Side-chain substitutions in a minibinder against a carboxymuconolactone decarboxylase-like protein

The target is a carboxymuconolactone decarboxylase-like domain-containing protein.

Target sequence: MNEFRIDPLTISTSEGKAKELLENAKKNVGKELNVFGVLAHSPELLEAYFTLGQIAGKGNFSAKYREQLAIAIAQENQCEYCLSAHTTIGKGAGLSEEEMTLNRKGDSLDSKTAAGLKFAQEVVKTKGLPSKEEIEKFKSAGYTNGDVMETILVVVINTLTNYANHIAKTEVDFPKVSL

Starting binder sequence: KMTAEELKELMAEYVEAMGKLEDLEAKADYERALKIINDVYDDGDITAFEVENYLLILFFAYEEAQKQ

The two are predicted to dock like this:
């Protein structure tokens, strides 16, 4: 075993701001999640992650669509932890297995949603440099410039945890979904 | 119309009840709570972030009830 990993902090093994944030997270989501324990090595990062989530949750995207975006982004970034977590949340939000299988591929039974997921995956794939044609396809599906910016926000929020879980090799604490 | 605070209190009640119920009753409570969360969200009384948090709370409460 010479693979690098970062073990999550827990409420019992942490102190100070990290402990307070982890206690609040458990209250808000019902369990100590490994991803939060990994992020808590930087209490400022964990706090920033929750703050971005709160702000993004006030935007135009529905809870269901945010999970579809998260699934598509996790697949493109190849994060098994995040794919597994958002598949669980997505099921609770009313997404079928068929729909979520399409979402992983940047597709959807709904054509407007499919255009949005495709665009999000292009943003990830190109490292923020989608072509003019890809931006125009997104907007022609009925999305605004505000939606371009909100998609970037969702990509950044999800990429933060995708990267942290990659580097830490975070153990999946949801029903596992293979990449 | 249910307020965000009333939903928070109701969620705590459903979570506690699920821990005391057999699997079939816990499943019915889980599905009823999901409907309530979505109805309150559709009315605009909680944010998408709160919905996602409540969905996780319910998932873990139901998962724990299945271990009984």
């Amino acid at each position: 075993m010479n693979e690098f990993r970062i073990d999550p902090l827990t409420i019992s093994t942490s102190e100070g701001k990290a402990k307070e944030l982890l206690e609040n997270a458990k209250k808000n989501v019902g369990k100590e999640l490994n991803v939060f324990g990994v992020l808590a090595h930087s209490p400022e990062l964990l706090e920033a992650y929750f703050t971005l989530g709160q702000i993004a949750g006030k935007g135009n995207f529905s809870a269901k669509y945010r999970e579809q975006l998260a699934i598509a982004i996790a697949q493109e970034n190849q994060c098994e932890y995040c794919l597994s977590a958002h598949t669980t949340i997505g099921k609770g939000a009313g997404l079928s297995e068929e729909e979520m299988t399409l979402n992983r591929k940047g597709d959807s039974l709904d054509s407007k949603t499919a255009a949005g997921l495709k665009f999000a995956q292009e943003v990830v794939k190109t490292k923020g440099l989608p072509s003019k044609e890809e931006i125009e396809k997104f907007k022609s599906a009925g999305y605004t410039n505000g939606d371009v910016m909100e998609t970037i926000l969702v990509v950044v929020i999800n990429t933060l945890t995708n990267y942290a879980n990659h580097i830490a090799k975070t153990e999946v604490d949801f029903p596992k979904v293979s990449l | 119309k249910m307020t965000a605070e009333e939903l928070k209190e109701l969620m705590a009640e459903y979570v506690e009840a699920m821990g005391k119920l057999e699997d079939l009753e816990a499943k019915a409570d889980y599905e009823r709570a999901l409907k309530i969360i979505n109805d309150v969200y559709d009315d605009g009384d909680i944010t998408a972030f709160e919905v996602e948090n409540y969905l996780l709370i319910l998932f873990f409460a139901y998962e724990e009830a299945q271990k009984q």

All structures and binding effects described here are computed predictions, and none has been measured.

Q: What does Y30R/E63R do to the starting design?

A: It underperforms badly in silico. Binder Tyr30 in helix 2 and Glu63 in helix 3 only graze target Gly92 and Lys31, respectively, yet the variant cannot be placed reliably. Arg63 may repel Lys31, though such light contacts hardly explain so large a loss.

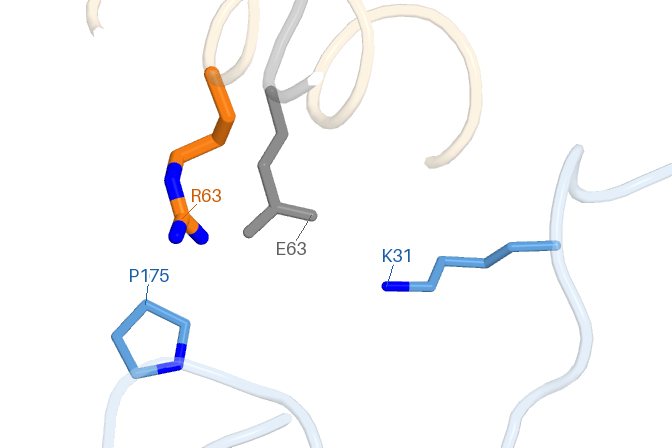
E63R near target Lys31 and Pro175, with the old side chain gray, the new one orange and target residues blue. Throughout, dashed lines are the polar contacts of just the one model drawn; the text follows the consensus of the predictions, so the two can differ.

Q: How does L34Y/E52R compare with the start?

A: It is a poorer predicted binder. In helix 2, the binder's new Tyr34 reaches target Ala93 and hydrogen-bonds to its backbone. In helix 3, Arg52 still touches target Ile89 but forfeits Glu52's salt bridge to target Arg66, a loss that may outweigh the added bond.

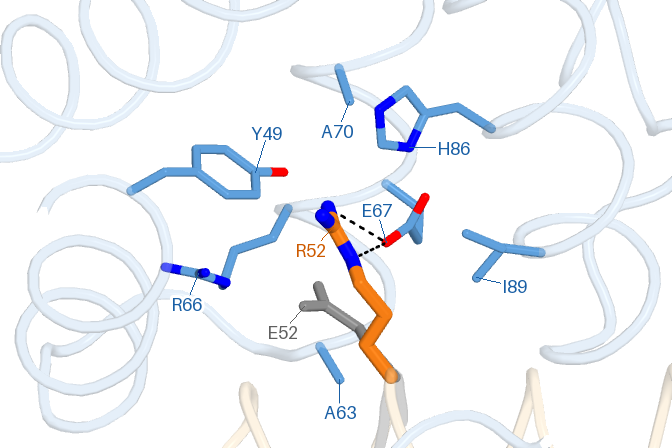
E52R among target Arg66, Glu67 and Ile89.

Q: What happens with V51I/L56F, both in helix 3?

A: This is a far poorer predicted binder, with no dependable pose. Binder Val51 originally rests on target Ala63, and Leu56 nestles among target Val29, Ile89 and Phe174. Both replacements remain hydrophobic, so extra bulk at either site is a plausible cause.

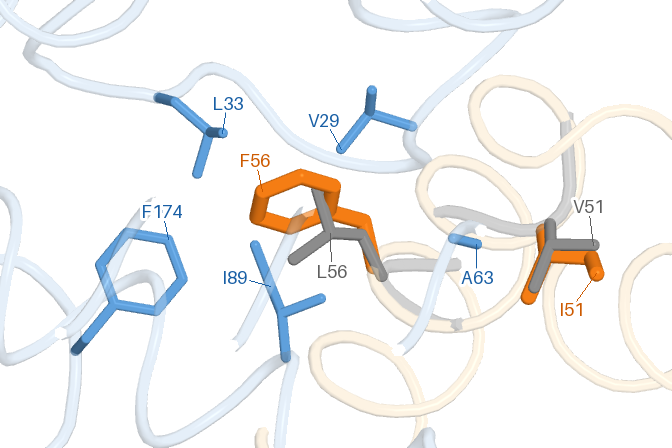
V51I/L56F with target Val29, Ala63, Ile89 and Phe174.

Q: How does L34P/E52R fare?

A: It underperforms the start in silico. Binder Pro34 brushes target Gly92 just as leucine does, while Arg52 trades the salt bridge with target Arg66 for one with target Glu67. That may be an unequal exchange, or proline may strain helix 2.

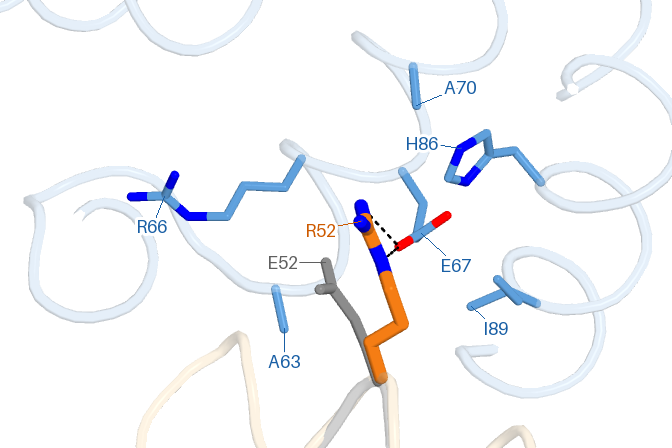
E52R beside target Arg66, Glu67 and Ile89.

Q: What about F49Y/F59L, near opposite ends of helix 3?

A: The variant underperforms heavily in silico, and its placement is uncertain. In the start, binder Phe49 lies against target Gly53 and Gln54, and Phe59 against target Thr88 and Pro175. Either the added hydroxyl or the lost ring could upset this packing.

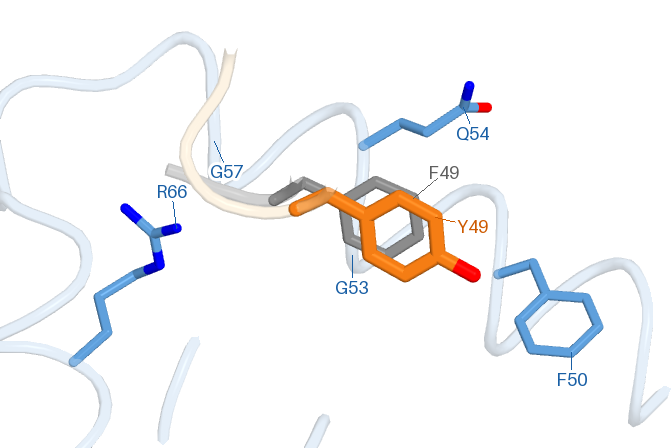
F49Y near target Gly53 and Gln54.

Q: What is the effect of N53T/L56W in the middle of helix 3?

A: The result is a much poorer predicted binder that finds no convincing position. Binder Asn53 and Leu56 normally share contact with target Val29. Tryptophan, like phenylalanine, may be too large for the leucine's site, although Thr53 could also contribute.

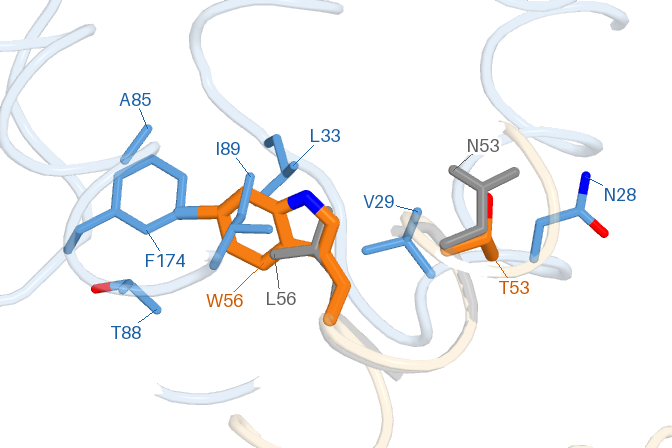
N53T/L56W with target Asn28, Val29, Ile89 and Phe174.

Q: Where does I36L/T47D rank?

A: It is about level with the start in silico. Binder loop residue Thr47 only skims target Gly57 and Lys58, whereas Asp47 settles against the glycine and forms a salt bridge with the lysine. Binder Glu52 loses contact with target Ile89, perhaps offsetting this. Position 36 in helix 2 makes no lasting contact either way. The start remains the best design so far.

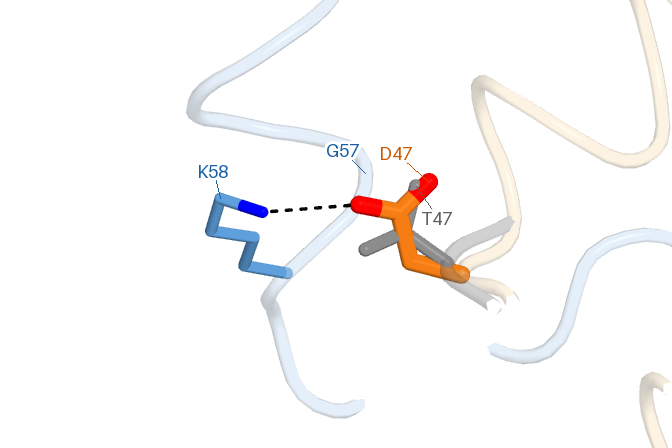
T47D beside target Gly57 and Lys58.

Q: How does helix 3 respond to A48E/L55F?

A: The variant underperforms by a wide margin in silico and lacks a reliable pose. Binder Ala48 sits close enough to target Gly57 for their backbones to hydrogen-bond, and Leu55 covers target Gly92 and Ala93. Such small target residues allow a close approach, probably leaving little room for larger side chains.

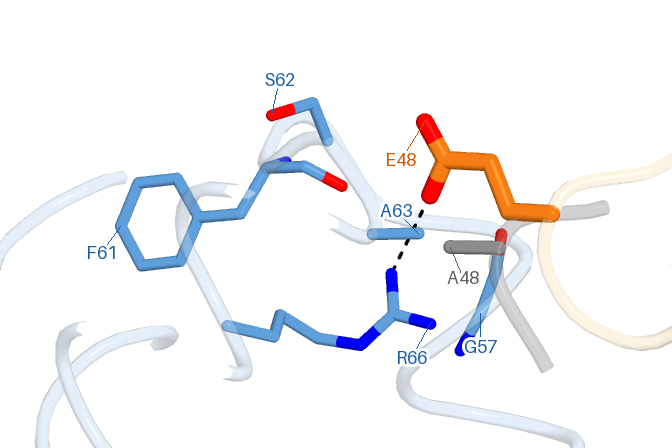
A48E near target Gly57, Ala63 and Arg66.

Q: What comes of F49K/E52L?

A: It is a far poorer predicted binder, with no trustworthy arrangement on the target. The binder gives up both the ring lying on target Gly53 and Gln54 and the charge paired with target Arg66. Either loss could matter.

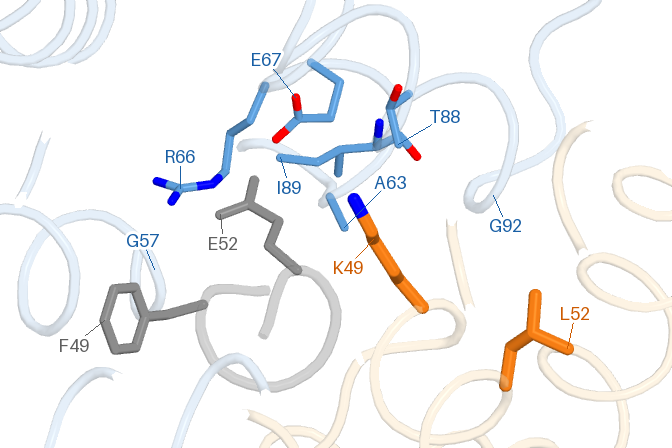
F49K/E52L laid onto the earlier design's pose, near target Gly57, Arg66 and Glu67.

Q: How does E22D/I57K fare?

A: It outperforms the start in silico and becomes the best design so far. In helix 3, binder Lys57 preserves isoleucine's packing against target Asn28 and Val29 and its backbone bond to Val29, then adds a hydrogen bond to the backbone of target Lys27. A long hydrocarbon stem with a polar tip seems to suit this site.

Elsewhere, binder Asn38 gains a hydrogen bond to the backbone of target Gly92, Tyr41 meets target Ser62, and Ala48 meets target Arg66, while Glu52 leaves target Ile89. Binder loop position 22 has no steady contact, but its contribution cannot be separated out.

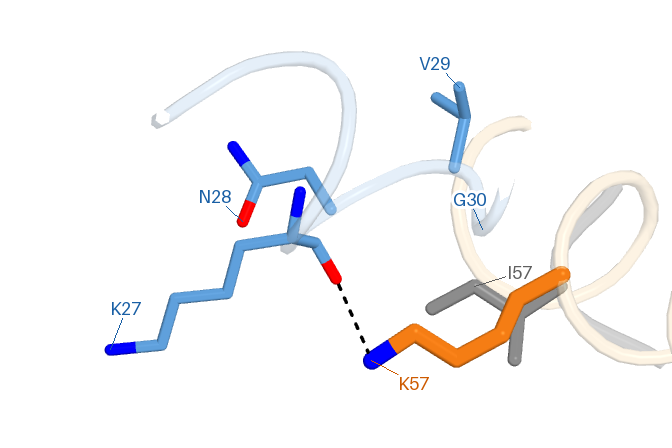
I57K beside target Lys27, Asn28 and Val29.

Q: What does E52W/L58V do to this design?

A: It yields a better predicted binder, and both helix 3 substitutions carry forward. Binder Trp52 abandons the salt bridge to target Arg66 but escapes the like charge of target Glu67 and leans on hydrophobic target Phe36 and Ile89. Binder Glu63 also gains a salt bridge to target Lys31, and Asn38 touches target Ala93. Position 58 has no steady contact before or after, though it could act indirectly.

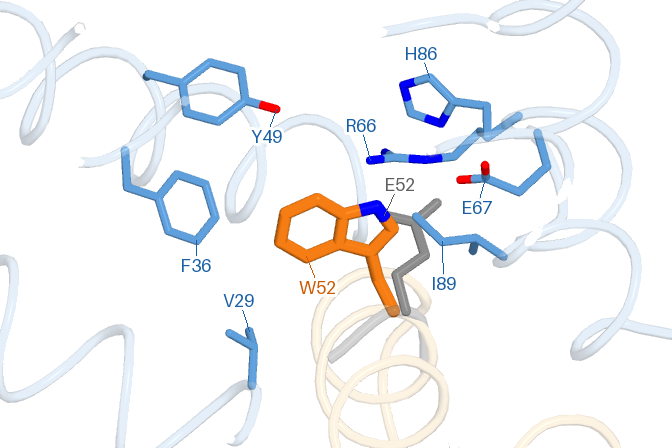
E52W among target Phe36, Arg66, Glu67 and Ile89.

Q: What happens with A17G/K57I?

A: The variant sharply underperforms the best design so far in silico and has no clear pose. Isoleucine lacks the polar tip to bond with target Lys27, yet the starting design docks with Ile57. Glycine may therefore share the blame by loosening binder helix 1, where Ala17 makes no steady target contact.

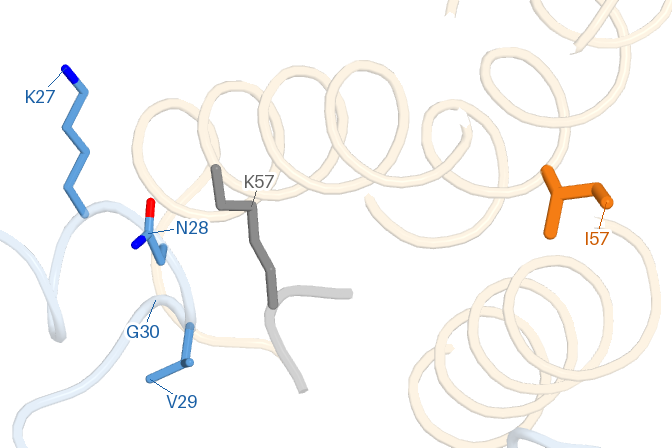
K57I laid onto the earlier design's pose, beside target Lys27, Asn28 and Val29.

Q: How does N53T/L55E compare?

A: It is a much poorer predicted binder. Binder Thr53 retains asparagine's contacts with target Asn28 and Val29, but Glu55 only grazes the target Gly92 and Ala93 patch that leucine covers. Binder Asn38 also loses touch with Ala93. A charge on this nonpolar surface is a likely cause, though Thr53 is never tested alone.

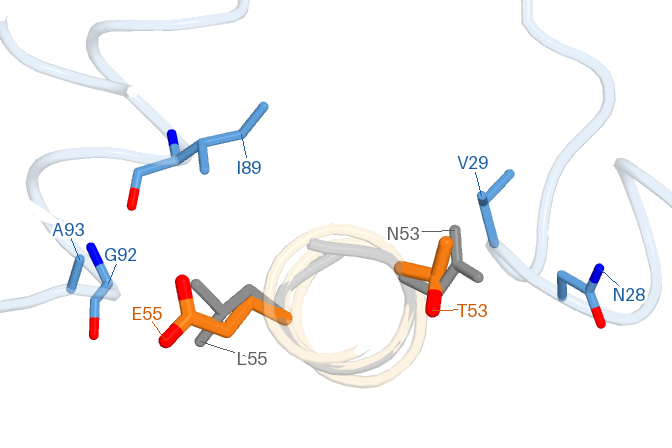
N53T/L55E with target Asn28, Val29, Gly92 and Ala93.

Q: What is the effect of D29L/W52E?

A: The pair outperforms the best design so far in silico and takes its place. Binder Glu52 gives up tryptophan's contact with target Phe36, keeps target Ile89 and restores the salt bridge to target Arg66, despite nearby target Glu67. Binder position 29 has no steady contact, but leucine favors helices more than aspartate does and may stabilize helix 2. Since swaps in both directions at position 52 accompany gains, the partner substitutions may matter.

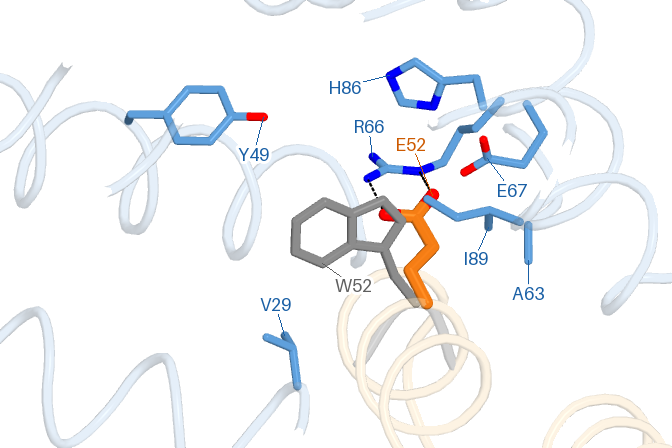
W52E among target Arg66, Glu67 and Ile89.

Q: Where does A28E/F49Y rank?

A: Predicted binding is essentially unchanged, and neither substitution is kept. Binder Tyr49 lies on target Gly53 and Gln54 as phenylalanine does, while position 28 in helix 2 forms no lasting contact. This hints that F59L drives the F49Y/F59L loss, although the surrounding sequence differs.

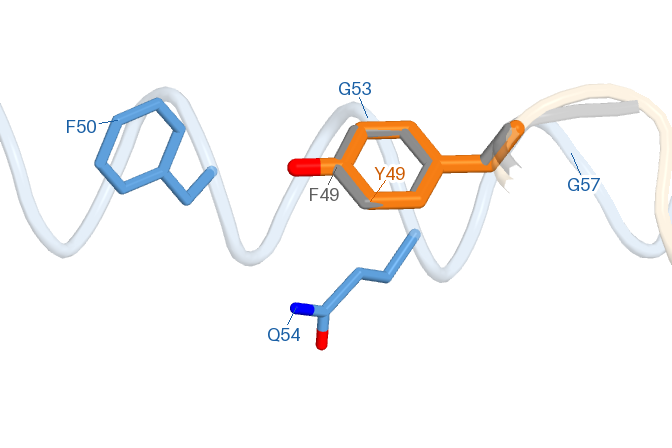
F49Y beside target Gly53 and Gln54.

The best design overall carries E22D/D29L/I57K/L58V and is a far better predicted binder than the start, with a confidently modelled interface.

Final sequence: KMTAEELKELMAEYVEAMGKLDDLEAKALYERALKIINDVYDDGDITAFEVENYLLKVFFAYEEAQKQ

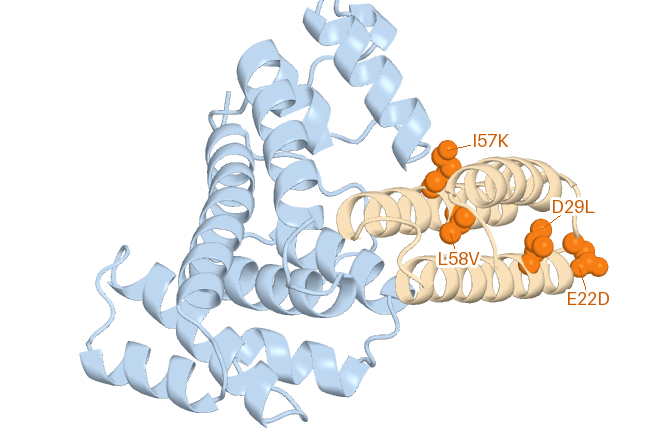
The final complex, with the target pale blue, the binder pale orange and side chains that differ from the start as orange spheres.

Against this target, the predictions favor a closely fitted, largely hydrophobic face on binder helix 3. That means small Ala48 and Val51 against target Ala63, Leu55 over target Gly92 and Ala93, and Leu56 among target Val29, Ile89 and Phe174. Aromatic rings flank this core: phenylalanine or tyrosine at 49, Phe59 on target Thr88 and Pro175, and the unvaried Phe60 on target Lys31, Leu33 and Phe174.

Around it, the predictions favor polar groups that reach the target's backbone, with binder Asn38, Tyr41 and Lys57 bonding to target Gly92, Ala63 and Lys27, respectively. Binder position 52 accepts glutamate for target Arg66 or tryptophan for target Phe36 and Ile89.

The substitutions all come in pairs, so individual effects are inferences. With that caution, the predictions argue against extra bulk at binder positions 48, 51, 55 and 56, negative charge at 48 or 55, arginine at 52, threonine at 53, losing the rings at 49 or 59, and glycine or proline within the helices.